The binder in this example covers a patch of strands and loops on a DUF7352 domain-containing protein, with a short helical stretch at one edge. The patch mixes nonpolar side chains, charged groups and exposed backbone. The binder, a helical minibinder of 94 residues, meets it mainly through helices 1 and 4.

Target sequence: MKVFKYPLEVRSNVLTVPFGAQILSVGQQNGQLCLWALVEPDARDVQIEITVVGTGWDIKGSLADFVDGFLGTVQVGAFVWHVFDTTMGAPHE

Starting binder sequence: SERERIERTFDAAGEKTTERLFGVGGTEEEKRAWRDIFRALRDRYLRLLPEGPSAAEIVRIVEEEARRRLRAAFPESEAAFLLEYIARFLRRLA

Predicted starting complex, target first:
């Protein structure tokens, strides 16, 4: 197994990860918001959805869609970002 | 109604996750298996809704059925990954 790093953008991210990936943490590295996952590199691909929102933003969707998928809060410079796994029930644009 | 809302929520989640989880690396057989599992769980949930169990009890029952069906259709590591997403979804309904 290995730890993989995935850069994240604000709002919706569709990530292709090895099947069975376990999200370890969210954070920043050199001003870049990132997600780290423990993976089996040889596993086949699966896609997940990660949603990034700022403090105070209006969030559409049910509370449960976000609370059960919450991964963490990350400060990047002057901004504070909240990161959610929204694969099962995401707000939509 | 509550029943219609739950049915729409299951149907929307099943459709989204079939394409999200299996759209790139999944076979048509796996997409069908996932859709069939999701449909079976929806039907079980809806059957239990008027029968008297609490929402928390329904979630436990449906989650156990999900575990059995996933382990029958997918390798153990994949079934565990998929089960985590179903468990989150079921808590959302309660």
């Amino acid at each position: 197994m290995k730890v993989f790093k995935y850069p994240l953008e604000v709002r919706s991210n569709v990530l292709t990860v090895p099947f069975g990936a376990q999200i370890l943490s969210v954070g920043q590295q050199n001003g870049q918001l990132c997600l780290w996952a423990l993976v089996e590199p040889d596993a086949r691909d699966v896609q997940i959805e990660i949603t990034v929102v700022g403090t105070g933003w209006d969030i559409k969707g049910s509370l449960a869609d976000f609370v059960d998928g919450f991964l963490g809060t990350v400060q990047v410079g002057a901004f504070v970002w909240h990161v959610f796994d929204t694969t099962m029930g995401a707000p939509h644009e | 109604s509550e029943r219609e809302r739950i049915e729409r929520t299951f149907d929307a989640a099943g459709e989204k996750t079939t394409e999200r989880l299996f759209g790139v690396g999944g076979t048509e057989e796996e997409k069908r298996a996932w859709r069939d599992i999701f449909r079976a769980l929806r039907d079980r949930y809806l059957r239990l809704l008027p029968e008297g169990p609490s929402a928390a009890e329904i979630v436990r029952i449906v989650e156990e059925e999900a575990r059995r069906r996933l382990r029958a259709a997918f390798p153990e590591s994949e079934a565990a990954f998929l089960l985590e997403y179903i468990a989150r979804f079921l808590r959302r309904l309660a």

Every structure and outcome here is computed, and none has been measured in a laboratory. Mutations are always in the binder, and residues belong to the binder unless assigned to the target. Each design is built on the best design so far and compared with it.

The first mutation, R20L, replaces a helix 1 arginine that lies against target Val14, Gln47, Ile48 and Thr87. It is predicted to be helpful and is carried forward. Leu20 gives up Val14, keeps the other contacts and forms a backbone-to-backbone hydrogen bond with target Gln47. A compact nonpolar side chain probably fits this largely uncharged spot better than a long, charged one.

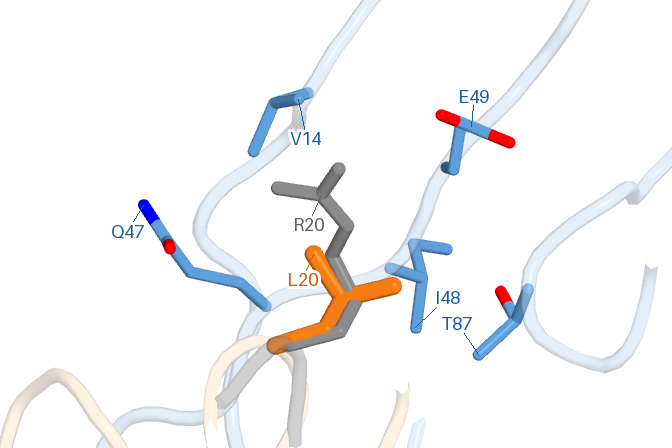
R20L beside target Gln47, Ile48 and Thr87, with the old side chain gray, the new one orange and target residues blue. These views use one predicted model apiece and draw its polar contacts as dashes; only those that persist from model to model count as bonds in the text.

K16E/E78K reverses two charges. Lys16 forms a salt bridge with target Glu49 and hydrogen bonds to the backbone of target Thr86 and Gly89, while Glu78 touches target Phe19 and pairs with target Arg44. The combination is predicted to be very harmful. No reliable bound arrangement emerges, plausibly because each new side chain would face a charge of its own sign.

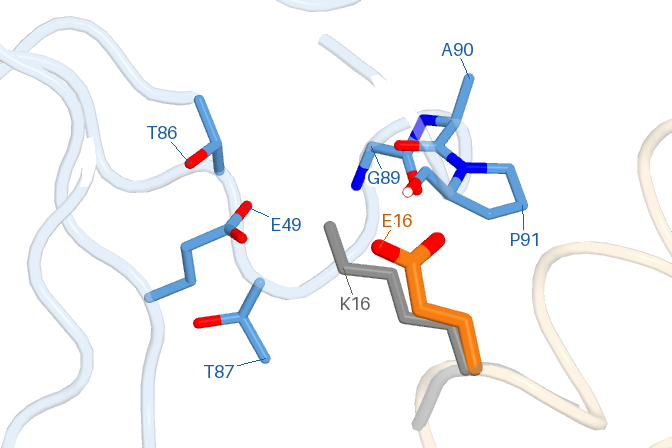
K16E, overlaid on the earlier design's pose, near target Glu49, Thr86 and Gly89.

K16Q/E78H puts largely neutral side chains in place of the same two salt-bridging residues. This too is predicted to be harmful, though less severely. Gln16 only grazes target His92, and His78 keeps target Phe19 without pairing with Arg44. Avoiding repulsion appears insufficient when the original attractions are gone.

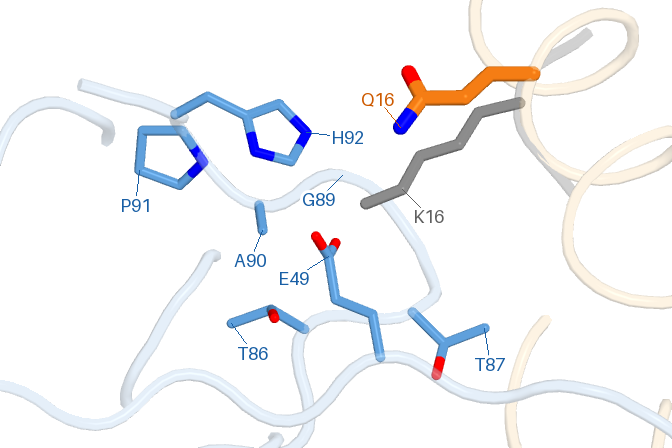
K16Q with target Glu49, His92 and the loop around Gly89.

E78R/R92K again changes Glu78, the partner of target Arg44, along with Arg92, which rests on target Ala64 and Asp65. The predicted effect is harmful. Lys92 gains a salt bridge to target Asp65 and a hydrogen bond to the backbone of target Met88, but Arg78 brings positive charge close to target Arg44. That repulsion may outweigh the gains.

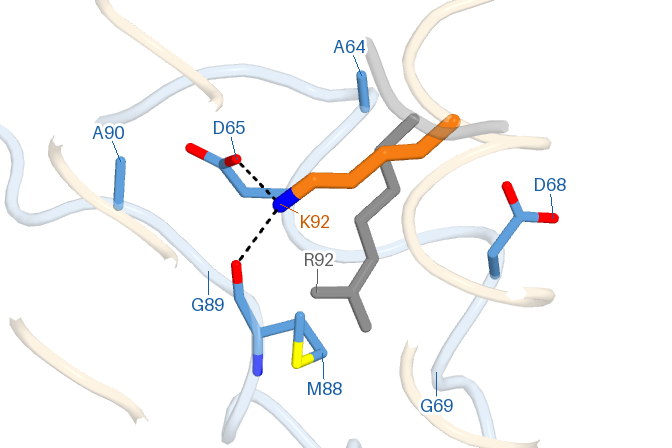
R92K near target Ala64, Asp65 and Met88.

In A12V/F89I, Ala12 has no steady contact with the target, and Phe89 packs against target Met88. The pair is predicted to be strongly harmful. Ile89 still reaches that methionine and Val12 brushes it, but Phe38 loses it and Lys16 loses its bond to target Gly89. The two β-branched residues may disturb helical packing, although the contacts do not readily explain so large a loss.

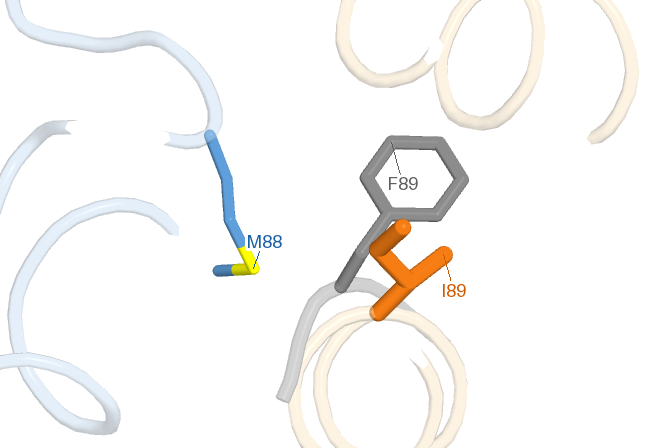
F89I next to target Met88.

R88Y/R92V removes two positive charges from helix 4. Arg88 touches target Asp68 and pairs with target Asp85, and Arg92 lies on target Ala64 and Asp65. The design is predicted to be harmful. Tyr88 contacts target Asp68 and Gly69, and Val92 keeps the arginine's neighbors, but the salt bridge is gone. Packing alone seems a poor substitute for charge along this acidic edge.

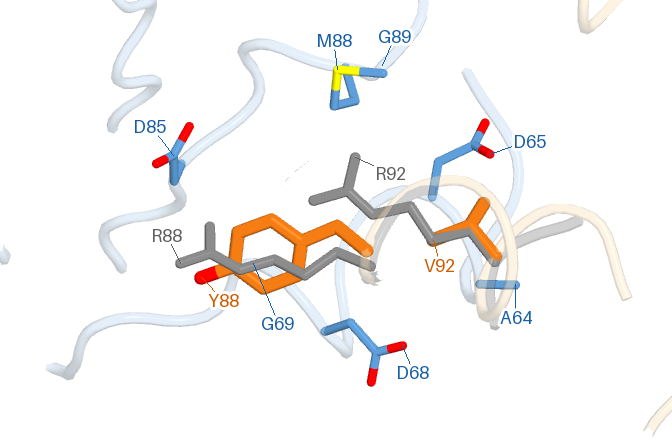
R88Y and R92V with target Ala64, Asp65, Asp68, Gly69 and Asp85.

L20F enlarges the leucine that sits against target Gln47, Ile48 and Thr87. By itself, this mutation is predicted to be very harmful. Phe20 retains the backbone hydrogen bond, but its side chain contacts target Val14 and Glu49 instead. The rigid ring probably cannot occupy the space that suits leucine.

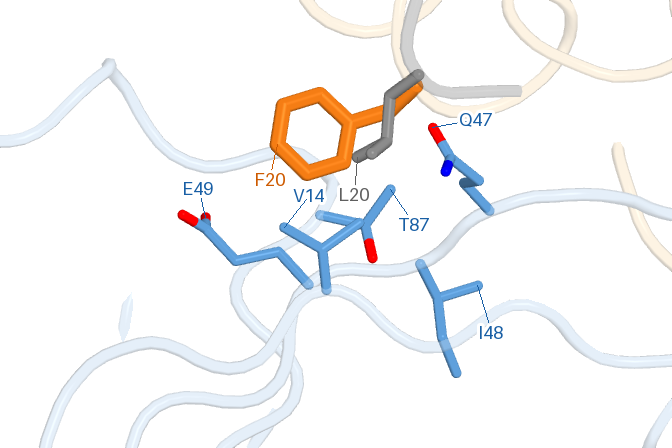
L20F among target Val14, Gln47, Ile48, Glu49 and Thr87.

Y85V/R92K combines the lysine substitution beside target Ala64 and Asp65 with a change to Tyr85, which hydrogen bonds to target Asp85 and packs against it, Thr87 and Met88. A large harmful effect is predicted. Val85 reaches only target Met88, Lys92 touches only target Asp65, and Phe22 and Phe81 each lose a nonpolar contact. Valine is probably too short and nonpolar to engage target Asp85, though the lysine may share responsibility.

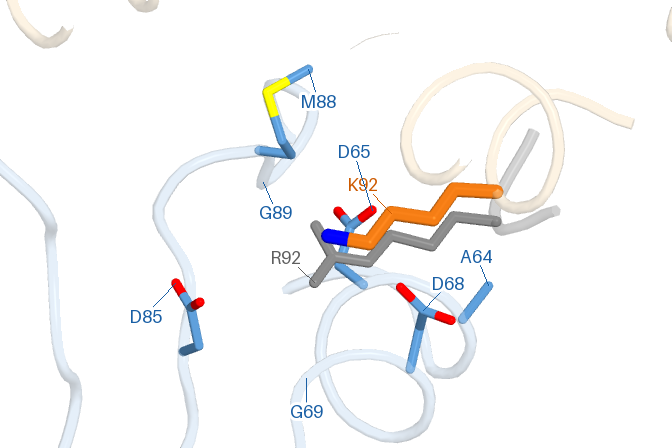
R92K near target Ala64, Asp65 and Asp68.

L21P replaces a helix 1 leucine in contact with target Val46. The mutation is predicted to be harmful. Pro21 takes over the backbone hydrogen bond to target Gln47 from Leu20, while Thr17 loses target Met88 and Lys16 loses target Gly89. Proline lacks an amide hydrogen and likely distorts the helix, shifting its neighbors.

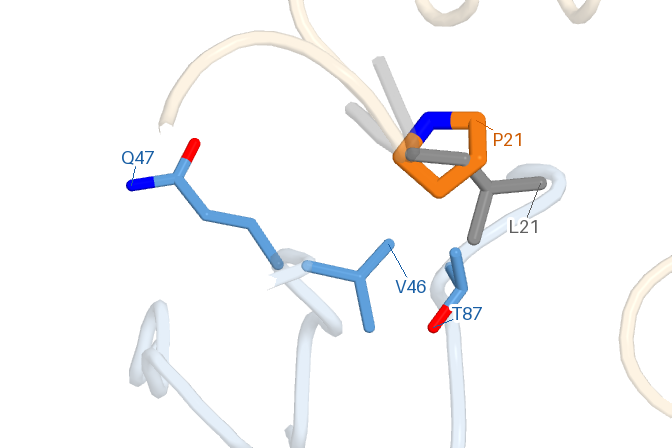
L21P beside target Val46, Gln47 and Thr87.

A13V/G25S enlarges two small residues: Ala13 only skims target Met88, and Gly25, in a loop, only skims target Arg44. Together they are predicted to be helpful, and both join R20L in the best design so far. Val13 packs against target Met88 and Ala90, and Ser25 touches target Asp45 and hydrogen bonds to its backbone. Lys16 adds contacts with target Thr87 and Pro91, although Leu20 loses its backbone bond. Either mutation, or both, may help by closing a small gap.

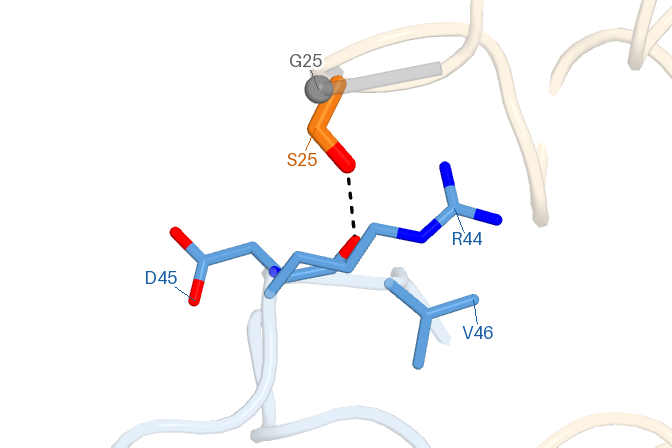
G25S near target Arg44, Asp45 and Val46.

L20D/R92T alters Leu20, which contacts target Gln47, Ile48 and Thr87, and Arg92, which now pairs with target Asp65, hydrogen bonds to the backbone of target Asp65 and Met88, and packs around them. The result is predicted to be severely harmful. Asp20 hardly meets target Gln47, and Thr92 keeps only packing against target Ala64 and Asp65. Lost nonpolar contact and lost polar bonds could both contribute.

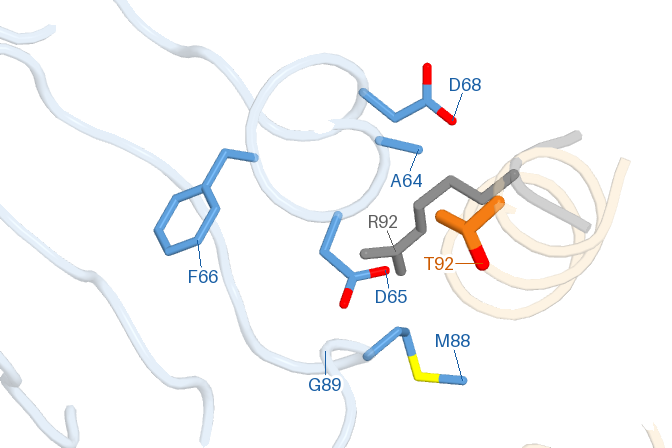
R92T with target Ala64, Asp65, Asp68 and Met88.

K16S/F74E shortens Lys16, which ties target Glu49 to the backbone of target Thr86, Thr87 and Gly89, and replaces Phe74, a loop residue in marginal contact with target Arg44. The prediction is again very harmful, with no dependable bound structure. Serine likely cannot span the lysine's network, though losing Phe74 might also unsettle the binder's fold.

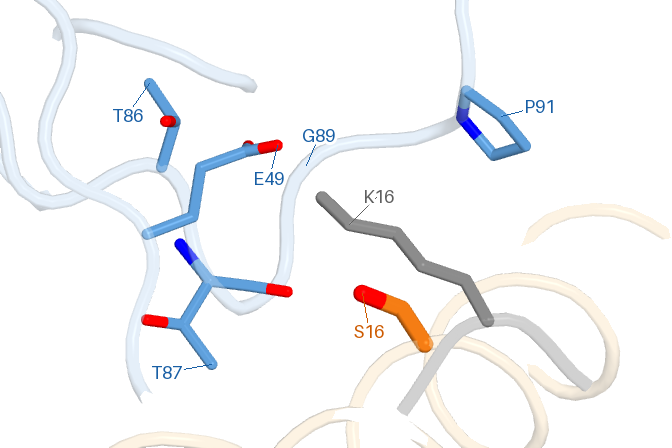
K16S, overlaid on the earlier design's pose, near target Glu49, Thr86, Thr87 and Gly89.

A12N/E78Y changes Ala12, now against target Pro91, and Glu78, which touches target Phe19 and pairs with Arg44. These mutations are predicted to be harmful. Asn12 keeps its contact and Tyr78 lies against both of the glutamate's partners, but the salt bridge disappears, and Leu20, Leu21 and Phe22 each lose a packing contact. Every design lacking Glu78 has fared worse, which suggests its charge matters, although none changes it alone.

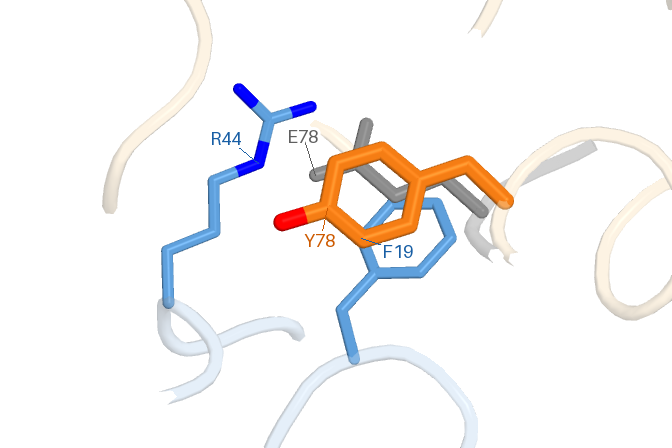
E78Y beside target Phe19 and Arg44.

L21F/Y85R replaces Leu21, on target Val46, and Tyr85, which hydrogen bonds to target Asp85 and also contacts target Ile48, Thr87 and Met88. The pair is predicted to be helpful and is carried forward. Arg85 forms a salt bridge with target Asp85 and keeps Met88, while Phe21 spans target Val46, Thr87 and Met88. Phe81 picks up target Ile48. The phenylalanines appear to cover surface the tyrosine vacates while arginine supplies a complementary charge, but the two mutations cannot be credited separately.

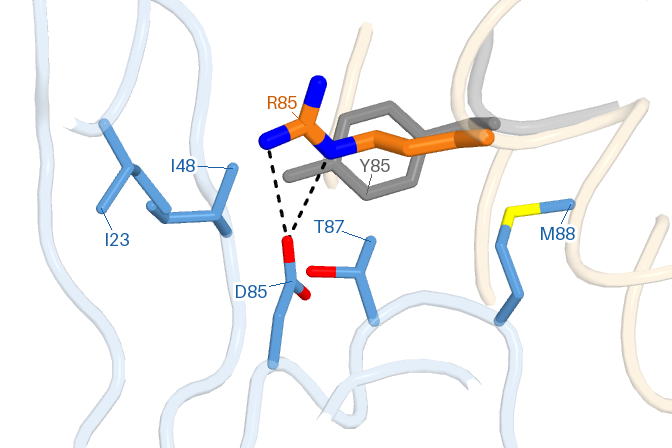
Y85R with target Ile48, Asp85, Thr87 and Met88.

F38M changes a helix 2 phenylalanine that packs against target Met88. It is predicted to be harmless but brings no clear gain, so Phe38 stays. Met38 makes only glancing contact, perhaps tolerated because several other side chains already surround the target's methionine.

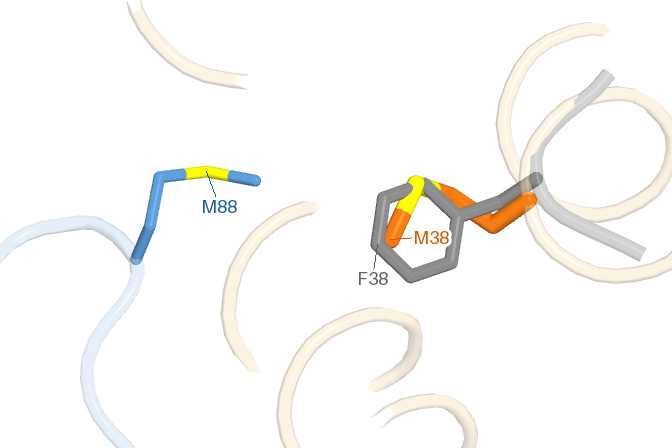
F38M next to target Met88.

F22K/E30R puts positive charges in place of Phe22, which rests on target Phe19, and Glu30, which pairs with target Arg44. The design is predicted to be very harmful. Lys22 makes a backbone hydrogen bond to target Gln47 but leaves Phe19, Arg30 crowds the like-charged target Arg44, and Phe21 loses target Val46 and Thr87. Repulsion and disrupted aromatic packing are both likely causes.

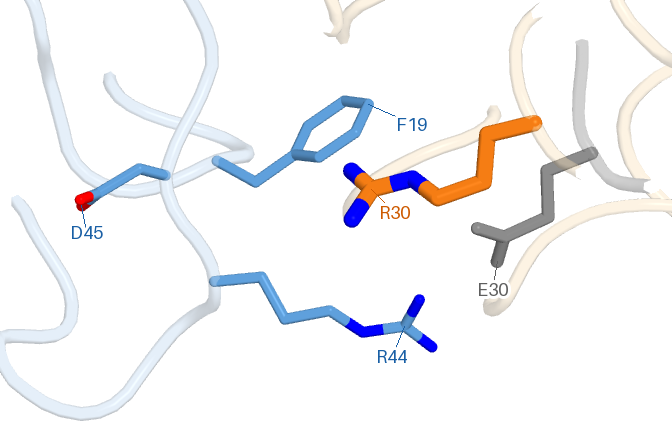
E30R near target Phe19, Arg44 and Asp45.

The best design overall carries A13V/R20L/L21F/G25S/Y85R. It is predicted to be a large improvement on the start, and its interface is modelled with confidence.

Final binder sequence: SERERIERTFDAVGEKTTELFFGVSGTEEEKRAWRDIFRALRDRYLRLLPEGPSAAEIVRIVEEEARRRLRAAFPESEAAFLLERIARFLRRLA

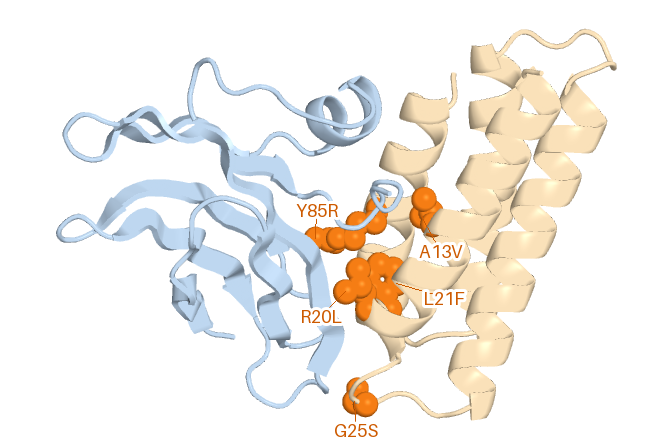
The final complex, with the target pale blue, the binder pale orange and the side chains that differ from the start as orange spheres.

The predictions favor a nonpolar center bordered by matched charges. Target Met88 is enclosed by Val13, Thr17, Phe21 and Phe89, along with position 38, where methionine is tolerated. Target Phe19 is covered by Phe22, Phe81 and Leu82. Position 20 does best with leucine, a medium-sized aliphatic side chain, and a small polar residue at 25 can reach the backbone of target Asp45.

Around this center, the favored design has lysine at 16 for target Glu49 and the nearby loop backbone, glutamates at 30 and 78 for target Arg44, and arginines at 85, 88 and 92 for target Asp85, Asp68 and Asp65. These charge preferences are inferred from paired mutations. The clearest things to avoid, each tested alone, are phenylalanine at 20 and proline at 21. The predictions also disfavor designs that put positive charge beside target Arg44, shorten or neutralize Lys16, or strip charge from the arginines facing the target's acidic edge.